User: The target is an MmcQ/YjbR family DNA-binding protein.

Target sequence: MSYKWIDEYLLAKKGVEKDFKEEWKWHRYMISGKLFGAILNYKDERPMITLKCEPSFGTMLRENYEEIIEGYYMNKVHWNSVFLDGNVPEDVIKQMIDMSYNLIFDSLTKKVQKSILS

Starting antibody Fv, numbered sequentially along each chain: VH: EVQLVESGGGLVKPGGSLRLSCAASGFTFSDRMMHWVRQTPEKRLEWVATIGSNPRYIYFPDSVKGRFTISRDNAKNSLYLQMNSLRAEDTAVYYCARKFHEGRKRRYRALDVWGQGTTVTVSS VL: DIVMTQTPLSLSVTPGQPASISCKSSQRPKYVLFKGSLNWYLQKPGQSPQLLIYYVSKRFSGVPDRFSGSGSGTDFTLKISRVEAEDVGVYYCMQIEAVQLTFGGGTKVEIK

Folding the sequences together gives this model.
């Protein structure tokens, strides 16, 4: 696993809670109960992270990287999965994480947002 | 011998419609994001439309959104641009172009193959 | 919206002499994915545009080594070390941000 930093990077964001969904073997990263990232193994073999993207950004990711596919088990317009055994640059993965966090954060009520930032 | 060949251009009155075609050969068409780019009489190049390798993903600039549609038929290796409600400012040479893949690497974005273009003239 | 500004608008060059074309973007790419998505195209008289340089400085297959690209951030340059007659035409820079393609206004290169 070339991306040991990913768990720490996800958890460093404000208001992030991690859990484990035993049924599917997902490590989930949540903000106020809403998913923004999930780490799992594709077909019990290949580690991947699933993240929310702006649709046009997701399109360009998939067009540029074979390691990036439409979201596994998720809405395919907005969610994308990155295989973590490939060559996607770290700064691209960081930006995908940042975008996913911000999209979910921005979907929260202003009251909840203010609570997270305080 | 990778080729893109546009057709369907012509003279049309304002408010009219035209359908452009782009025939692809010499590569796996279904794997490539494709674009329409136009060149105005002033020689400016303008992006017109994009369709992903998955044809669900379609994008336009605001200048043509709602008037133009883009589609592809992967079985026929063909790309289409339907242009409706044409205006004088749509007068241009229309090119289809393909997203560059450097061998198996897809990360470098460019338009490596362009057709020869088809001319659309919108005039009363 | 990104604006790409090319200078000069035209060049008249003695054969064998160098030429330099500037391309300036109104803003840096928002996303790291598009960092370095700056290309140069040549449109020779009567032809469609052809790719010369991609990723700021990489020469496309078959492009002579007298063509070089450089730059970073918002400022980019195409240089031709020794202009030849076959280099005449209009040069365009282009930047990609997300799905949006933005071309510069073009620079016409002629032989004196």
């Amino acid at each position: 696993m070339s991306y040991k930093w990913i768990d720490e990077y996800l958890l460093a964001k404000k208001g992030v809670e991690k859990d484990f969904k035993e049924e599917w073997k997902w490590h989930r990263y949540m903000i106020s109960g809403k998913l923004f990232g999930a780490i799992l193994n594709y077909k019990d073999e290949r580690p991947m992270i699933t993240l929310k993207c702006e649709p046009s950004f997701g399109t360009m990711l998939r067009e540029n990287y074979e390691e990036i596919i439409e979201g596994y088990y998720m809405n395919k317009v907005h969610w994308n999965s990155v295989f973590l055994d490939g060559n996607v640059p770290e700064d691209v993965i960081k930006q995908m994480i940042d975008m996913s966090y911000n999209l979910i954060f921005d979907s929260l009520t202003k009251k909840v947002q203010k609570s997270i930032l305080s | 011998e990778v080729q893109l060949v546009e057709s369907g251009g012509g003279l049309v009155k304002p408010g009219g419609s035209l359908r452009l075609s782009c025939a692809a050969s010499g590569f796996t068409f279904s794997d490539r994001m494709m674009h329409w780019v136009r060149q105005t009489p002033e020689k400016r190049l303008e992006w017109v439309a994009t369709i992903g390798s998955n044809p669900r993903y379609i994008y336009f600039p605001d200048s043509v959104k709602g008037r133009f549609t883009i589609s592809r038929d992967n079985a026929k290796n063909s790309l289409y641009l339907q242009m409706n409600s044409l205006r004088a400012e749509d007068t241009a040479v229309y090119y289809c172009a393909r997203k560059f893949h450097e061998g198996r690497k897809r990360r470098y974005r460019a338009l490596d193959v362009w057709g020869q273009g088809t001319t659309v003239t919108v005039s009363s | 919206d990104i604006v790409m500004t090319q200078t000069p608008l035209s060049l008249s060059v003695t054969p064998g002499q160098p030429a330099s074309i500037s391309c300036k973007s109104s803003q840096r790419p928002k996303y790291v994915l598009f960092k370095g998505s700056l290309n140069w195209y040549l449109q020779k008289p009567g032809q469609s545009p052809q790719l010369l340089i991609y990723y700021v400085s990489k020469r496309f297959s078959g492009v002579p080594d007298r063509f070089s690209g450089s730059g970073s951030g918002t400022d980019f340059t195409l240089k031709i070390s020794r202009v030849e007659a076959e280099d005449v035409g209009v040069y365009y820079c282009m930047q990609i941000e997300a799905v949006q393609l933005t071309f510069g206004g073009g620079t016409k290169v002629e032989i004196k």

Model: All structures and effects here are computed, not measured by experiment.

User: What happens with heavy-chain Tyr59 to Ser and Arg107 to Tyr?

Model: This variant is predicted to bind worse than the start. Tyr59 lies against target Ser56 and Thr59, hydrogen-bonding to Thr59 and the Pro55 backbone, while Arg107 meets target Asn64 and Tyr65. The variant cannot be placed reliably, so its contacts are unknown.

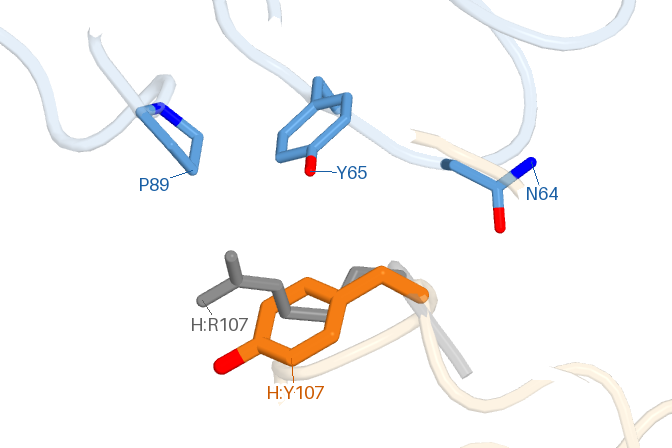
Heavy-chain Arg107 to Tyr, old side chain gray and new orange, with target Asn64, Tyr65 and Pro89 in blue. Only one of the repeated predictions is pictured each time, with dashes for its possible hydrogen bonds; the text counts only contacts that most of the models share.

User: And light-chain Ile96 to Gln?

Model: The predicted effect is negative. Ile96 has no consistent target contact and the variant's pose is uncertain, so contacts do not explain the result.

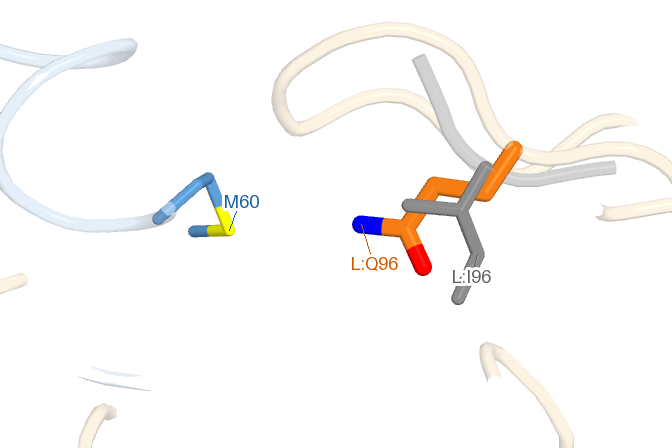
Light-chain Ile96 to Gln, with target Met60.

User: What about light-chain Phe34 to Ile and Val99 to Ser?

Model: The pair is disfavored by the calculation, so the start remains the current lead. Phe34 covers target Phe57 and Met60, and Val99 rests on target Ser56 and Met60. No dependable pose emerges, but smaller or more polar side chains may cover this largely hydrophobic patch less well.

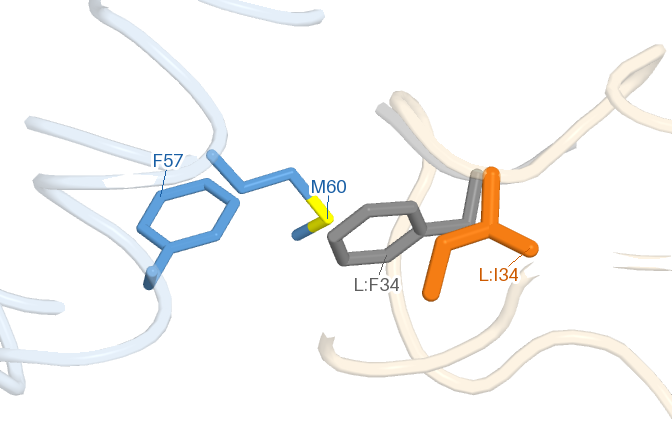
Light-chain Phe34 to Ile, with target Phe57 and Met60.

User: How does heavy-chain Lys99 to Tyr fare?

Model: It is predicted to bind better and becomes the current lead. Lys99 sits against target Glu63, whereas Tyr99 reaches target Met60; both hydrogen-bond to target Asn64. The ring may help by adding nonpolar contact while preserving that bond. Heavy-chain Arg109 also gains a hydrogen bond to Asn64, although heavy-chain Arg106 and Arg107 lose contacts.

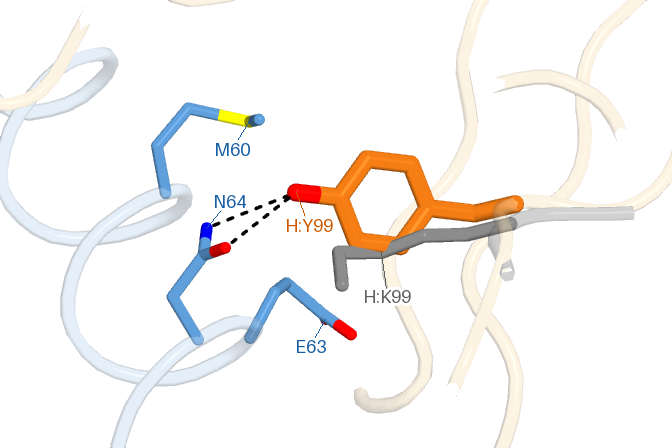
Heavy-chain Lys99 to Tyr, with target Met60, Glu63 and Asn64.

User: And heavy-chain Ser53 to Asn with Arg106 to His?

Model: That is computed to be unfavorable. In the current lead, Ser53 hydrogen-bonds to target Glu63 through both backbone and side chain, while Arg106 bonds to the Glu63 backbone and leans on target Asn64. Asn53 only grazes Glu63, and His106 hardly reaches Asn64. Losing those bonds is a likely cause, though neither replacement is isolated.

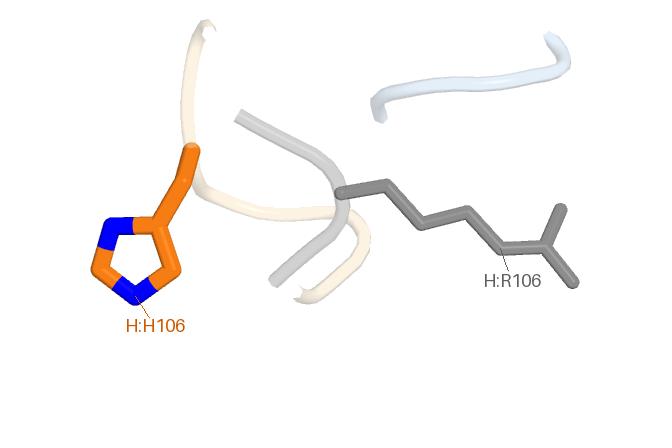
Heavy-chain Arg106 to His, with the old binder laid onto the new pose and no target residue close enough to draw.

User: What about light-chain Ala98 to Trp and Val99 to Asn?

Model: This variant is predicted to bind far worse. Ala98 skims target Ser56 and Met60, where Val99 sits more closely. Tryptophan may crowd the site and asparagine may suit the methionine poorly, but without a trustworthy pose both ideas are tentative.

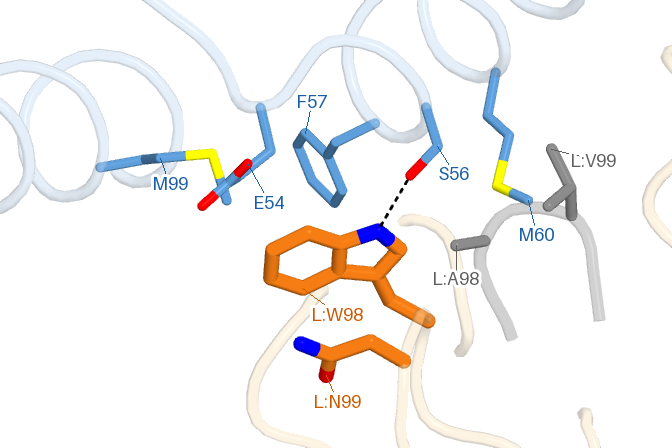
Light-chain Ala98 to Trp and Val99 to Asn, with target Glu54, Ser56, Phe57, Met60 and Met99.

User: And heavy-chain Tyr57 to Asp with Tyr99 to Lys?

Model: Predicted binding is about the same, so the current lead stays. Tyr57 lies along target Thr59 and Arg62 and hydrogen-bonds to Glu70 and the Lys76 backbone. Asp57 instead bonds to Thr59 and forms a salt bridge with Arg62, but brings its negative charge near target Glu63. Lys99 exchanges target Met60 and Asn64 for Glu63, while heavy-chain Arg109 picks up Met60. Gains and losses may cancel.

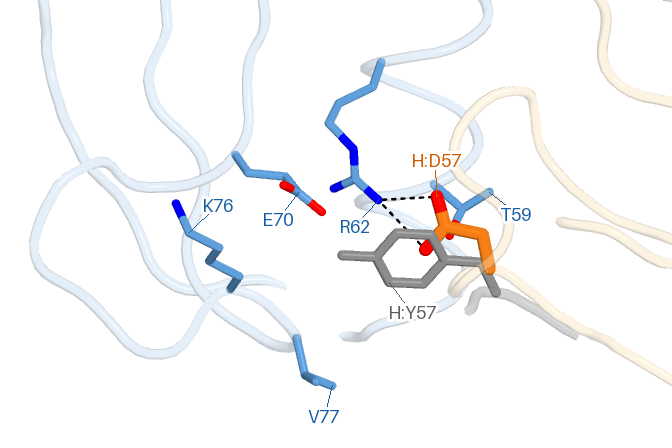
Heavy-chain Tyr57 to Asp, with target Thr59, Arg62, Glu70, Lys76 and Val77.

User: What do heavy-chain Gly52 to Ala and Ser53 to Thr do?

Model: The predicted effect is positive, and both join Tyr99 in the current lead. Thr53 keeps serine's hydrogen bonds to target Glu63 and adds packing against it. Ala52, like glycine, only brushes Glu63, and now target Thr59 too. Heavy-chain Lys105 and Arg106 gain contacts with target Tyr65. The added methyl groups may improve the fit, but their contributions cannot be separated.

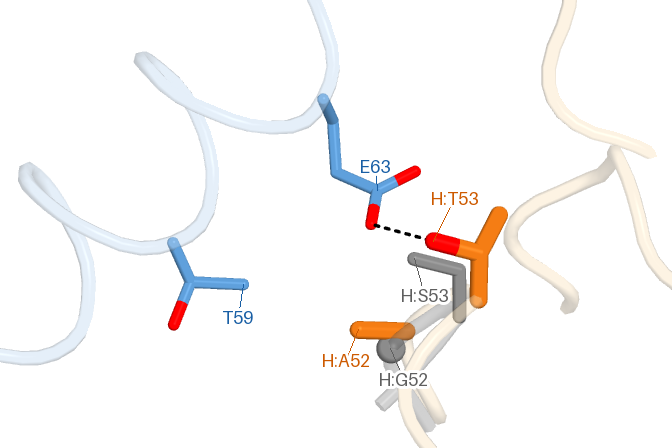
Heavy-chain Ser53 to Thr and Gly52 to Ala, with target Thr59 and Glu63.

User: How about heavy-chain Arg109 to Asn with light-chain Ile96 to Gln?

Model: The calculation is essentially neutral, and neither is kept. Arg109's hydrogen bond to target Asn64 gives way to faint contact with Met60 and Asn64, and Gln96 just reaches Met60. Light-chain Leu33 gains packing on both target residues, perhaps offsetting lost heavy-chain contacts with target Tyr65 and Asp91.

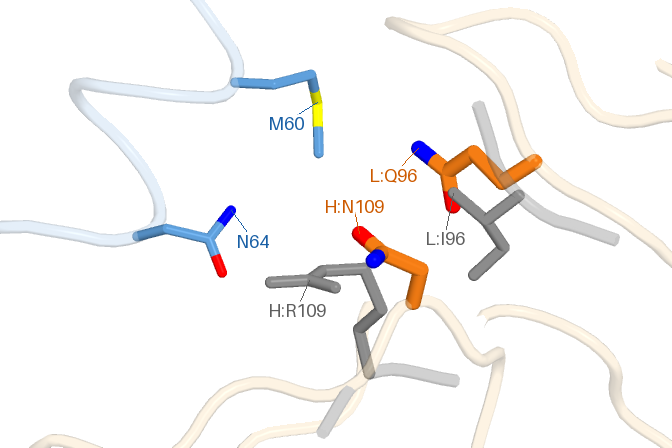
Heavy-chain Arg109 to Asn and light-chain Ile96 to Gln, with target Met60 and Asn64.

User: And heavy-chain Ala52 to Arg with Arg107 to Met?

Model: They are strongly disfavored by the calculation, which finds no reliable pose. Arginine may not fit where Ala52 approaches target Thr59 and Glu63, and methionine cannot reproduce the salt bridge Arg107 now makes with target Asp91.

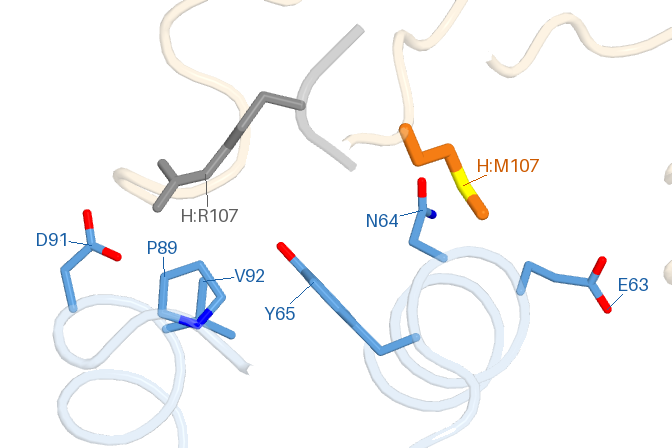
Heavy-chain Arg107 to Met, with the variant laid onto the earlier design's pose, beside target Glu63, Asn64, Tyr65, Pro89, Asp91 and Val92.

User: What about heavy-chain Thr53 to Arg and Arg107 to Ser?

Model: Predicted binding hardly changes, and the current lead stands. Arg53 retains the backbone hydrogen bond and packing with target Glu63, forms salt bridges with Glu63 and Glu66, and bonds to the target's Arg62 backbone. Ser107 gives up target Pro89 and Asp91. Charge pairing gained at one site may balance that lost at the other.

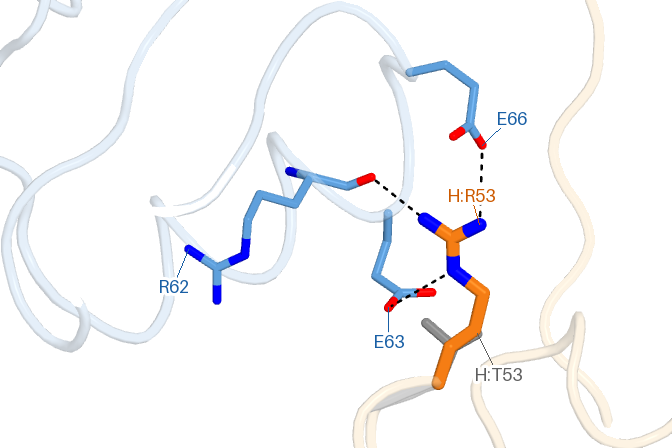
Heavy-chain Thr53 to Arg, with target Arg62, Glu63 and Glu66.

User: And heavy-chain Tyr59 to Met with Arg107 to Gly?

Model: The predicted effect is strongly negative. Met59 still lies against target Ser56 and Thr59 but lacks the hydroxyl that bonds to Pro55 and Thr59. Gly107 loses target Pro89 and Asp91, although heavy-chain Arg106 takes over the salt bridge. The missing hydrogen bonds, a more flexible loop, or both could be responsible.

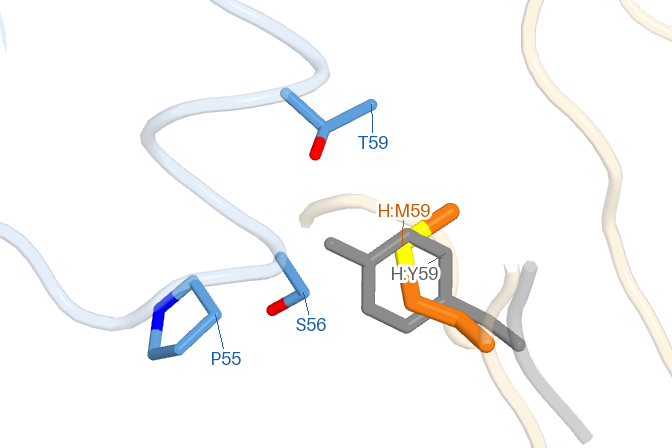
Heavy-chain Tyr59 to Met, with target Pro55, Ser56 and Thr59.

User: What happens with heavy-chain Tyr99 to Lys and Arg109 to Asn?

Model: This variant is favored by the calculation and becomes the current lead. Lys99 leaves target Met60 and Asn64 for Glu63. Asn109 keeps arginine's hydrogen bond to Asn64 and adds packing on Met60, while light-chain Leu33 settles against both. Heavy-chain contacts with target Tyr65 and Asp91 are lost. Each replacement also appears in a neutral pairing, so they may work together here, with Asn109 assuming tyrosine's role.

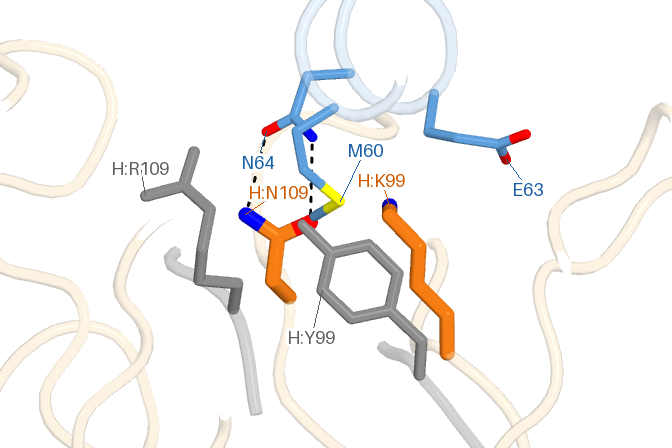
Heavy-chain Tyr99 to Lys and Arg109 to Asn, with target Met60, Glu63 and Asn64.

User: And heavy-chain Met33 to Ala?

Model: It is computed to be unfavorable. Met33 spans target Met60 and Glu63, whereas alanine scarcely reaches Glu63. Heavy-chain Asn109 also loses Met60. Despite some new packing nearby, the long side chain seems important for filling this space.

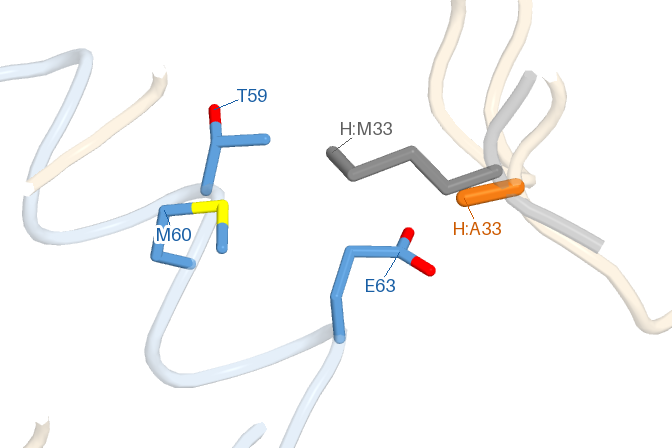
Heavy-chain Met33 to Ala, with target Thr59, Met60 and Glu63.

User: How about heavy-chain Arg56 to Trp with light-chain Ala98 to Met?

Model: The predicted effect is negligible, so neither is carried forward. Trp56 trades a salt bridge with target Glu70 for contact with target Val77. Met98 reaches target Phe57, where alanine only skims Ser56 and Met60. Added hydrophobic contact may compensate for the lost charge pair.

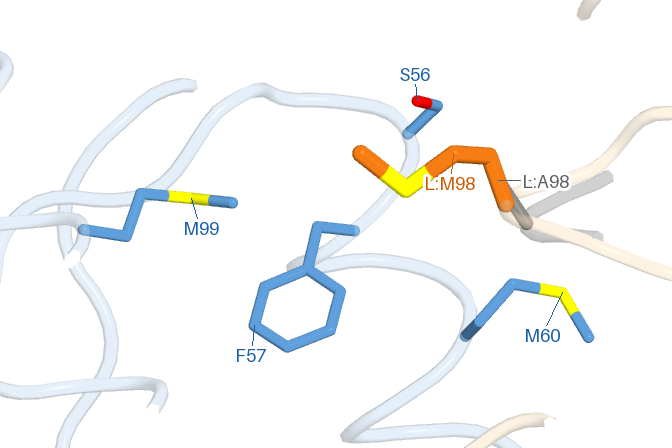
Light-chain Ala98 to Met, with target Ser56, Phe57, Met60 and Met99.

User: And heavy-chain Ala52 to His with light-chain Phe34 to Met?

Model: The variant is predicted to bind far worse. His52 presses against target Thr59, and heavy-chain Thr53 loses its entire hold on target Glu63, although heavy-chain Lys99 and His101 form new bonds there. Met34 keeps target Met60 but loses Phe57. Histidine's bulk may displace its neighbor, and the missing aromatic contact may add to the cost.

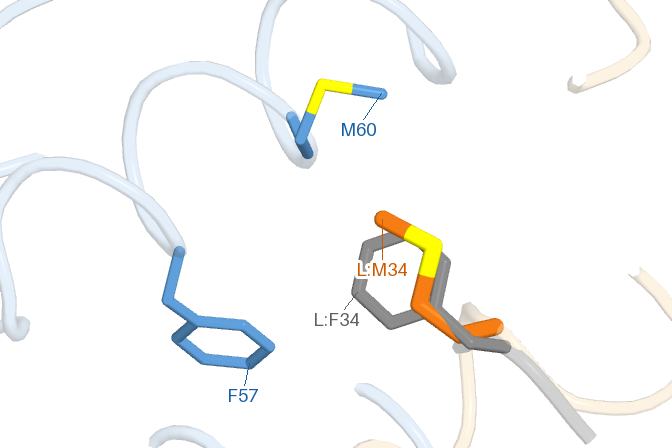
Light-chain Phe34 to Met, with target Phe57 and Met60.

User: Which design is best overall?

Model: The one with heavy-chain Gly52 to Ala, Ser53 to Thr and Arg109 to Asn, with heavy-chain position 99 back at lysine. It is predicted to bind far better than the start, with a confidently modelled interface.

Its sequence: VH: EVQLVESGGGLVKPGGSLRLSCAASGFTFSDRMMHWVRQTPEKRLEWVATIATNPRYIYFPDSVKGRFTISRDNAKNSLYLQMNSLRAEDTAVYYCARKFHEGRKRRYNALDVWGQGTTVTVSS VL: DIVMTQTPLSLSVTPGQPASISCKSSQRPKYVLFKGSLNWYLQKPGQSPQLLIYYVSKRFSGVPDRFSGSGSGTDFTLKISRVEAEDVGVYYCMQIEAVQLTFGGGTKVEIK

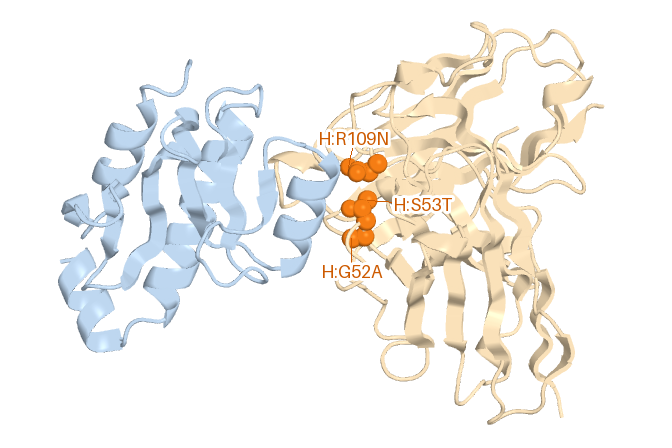
The whole final complex, target pale blue and binder pale orange, with side chains that differ from the start as orange spheres.

User: What does this target want from a binder?

Model: The predictions favor hydrophobic cover around target Phe57 and Met60, supplied by light-chain Tyr31, Leu33, Phe34 and Val99 and heavy-chain Met33. Beside that patch, the backbones of light-chain Lys30 and Val32 hydrogen-bond to target Gln95.

On the heavy chain, they favor a small residue at 52 and well-placed hydrogen bonds: Thr53 to target Glu63, Tyr59 to target Thr59, and Asn109, accompanied by Lys99, to target Asn64. Heavy-chain Asn54, Arg56 and Tyr57 engage target Glu70, although positions 56 and 57 tolerate other chemistry in paired variants.

Single replacements argue against shortening heavy-chain Met33 to alanine or introducing light-chain Gln96 alone. With less certainty, because the evidence comes from pairs, the predictions also disfavor bulk at heavy-chain 52, removing heavy-chain Tyr59 or light-chain Phe34, and polar side chains at light-chain 99.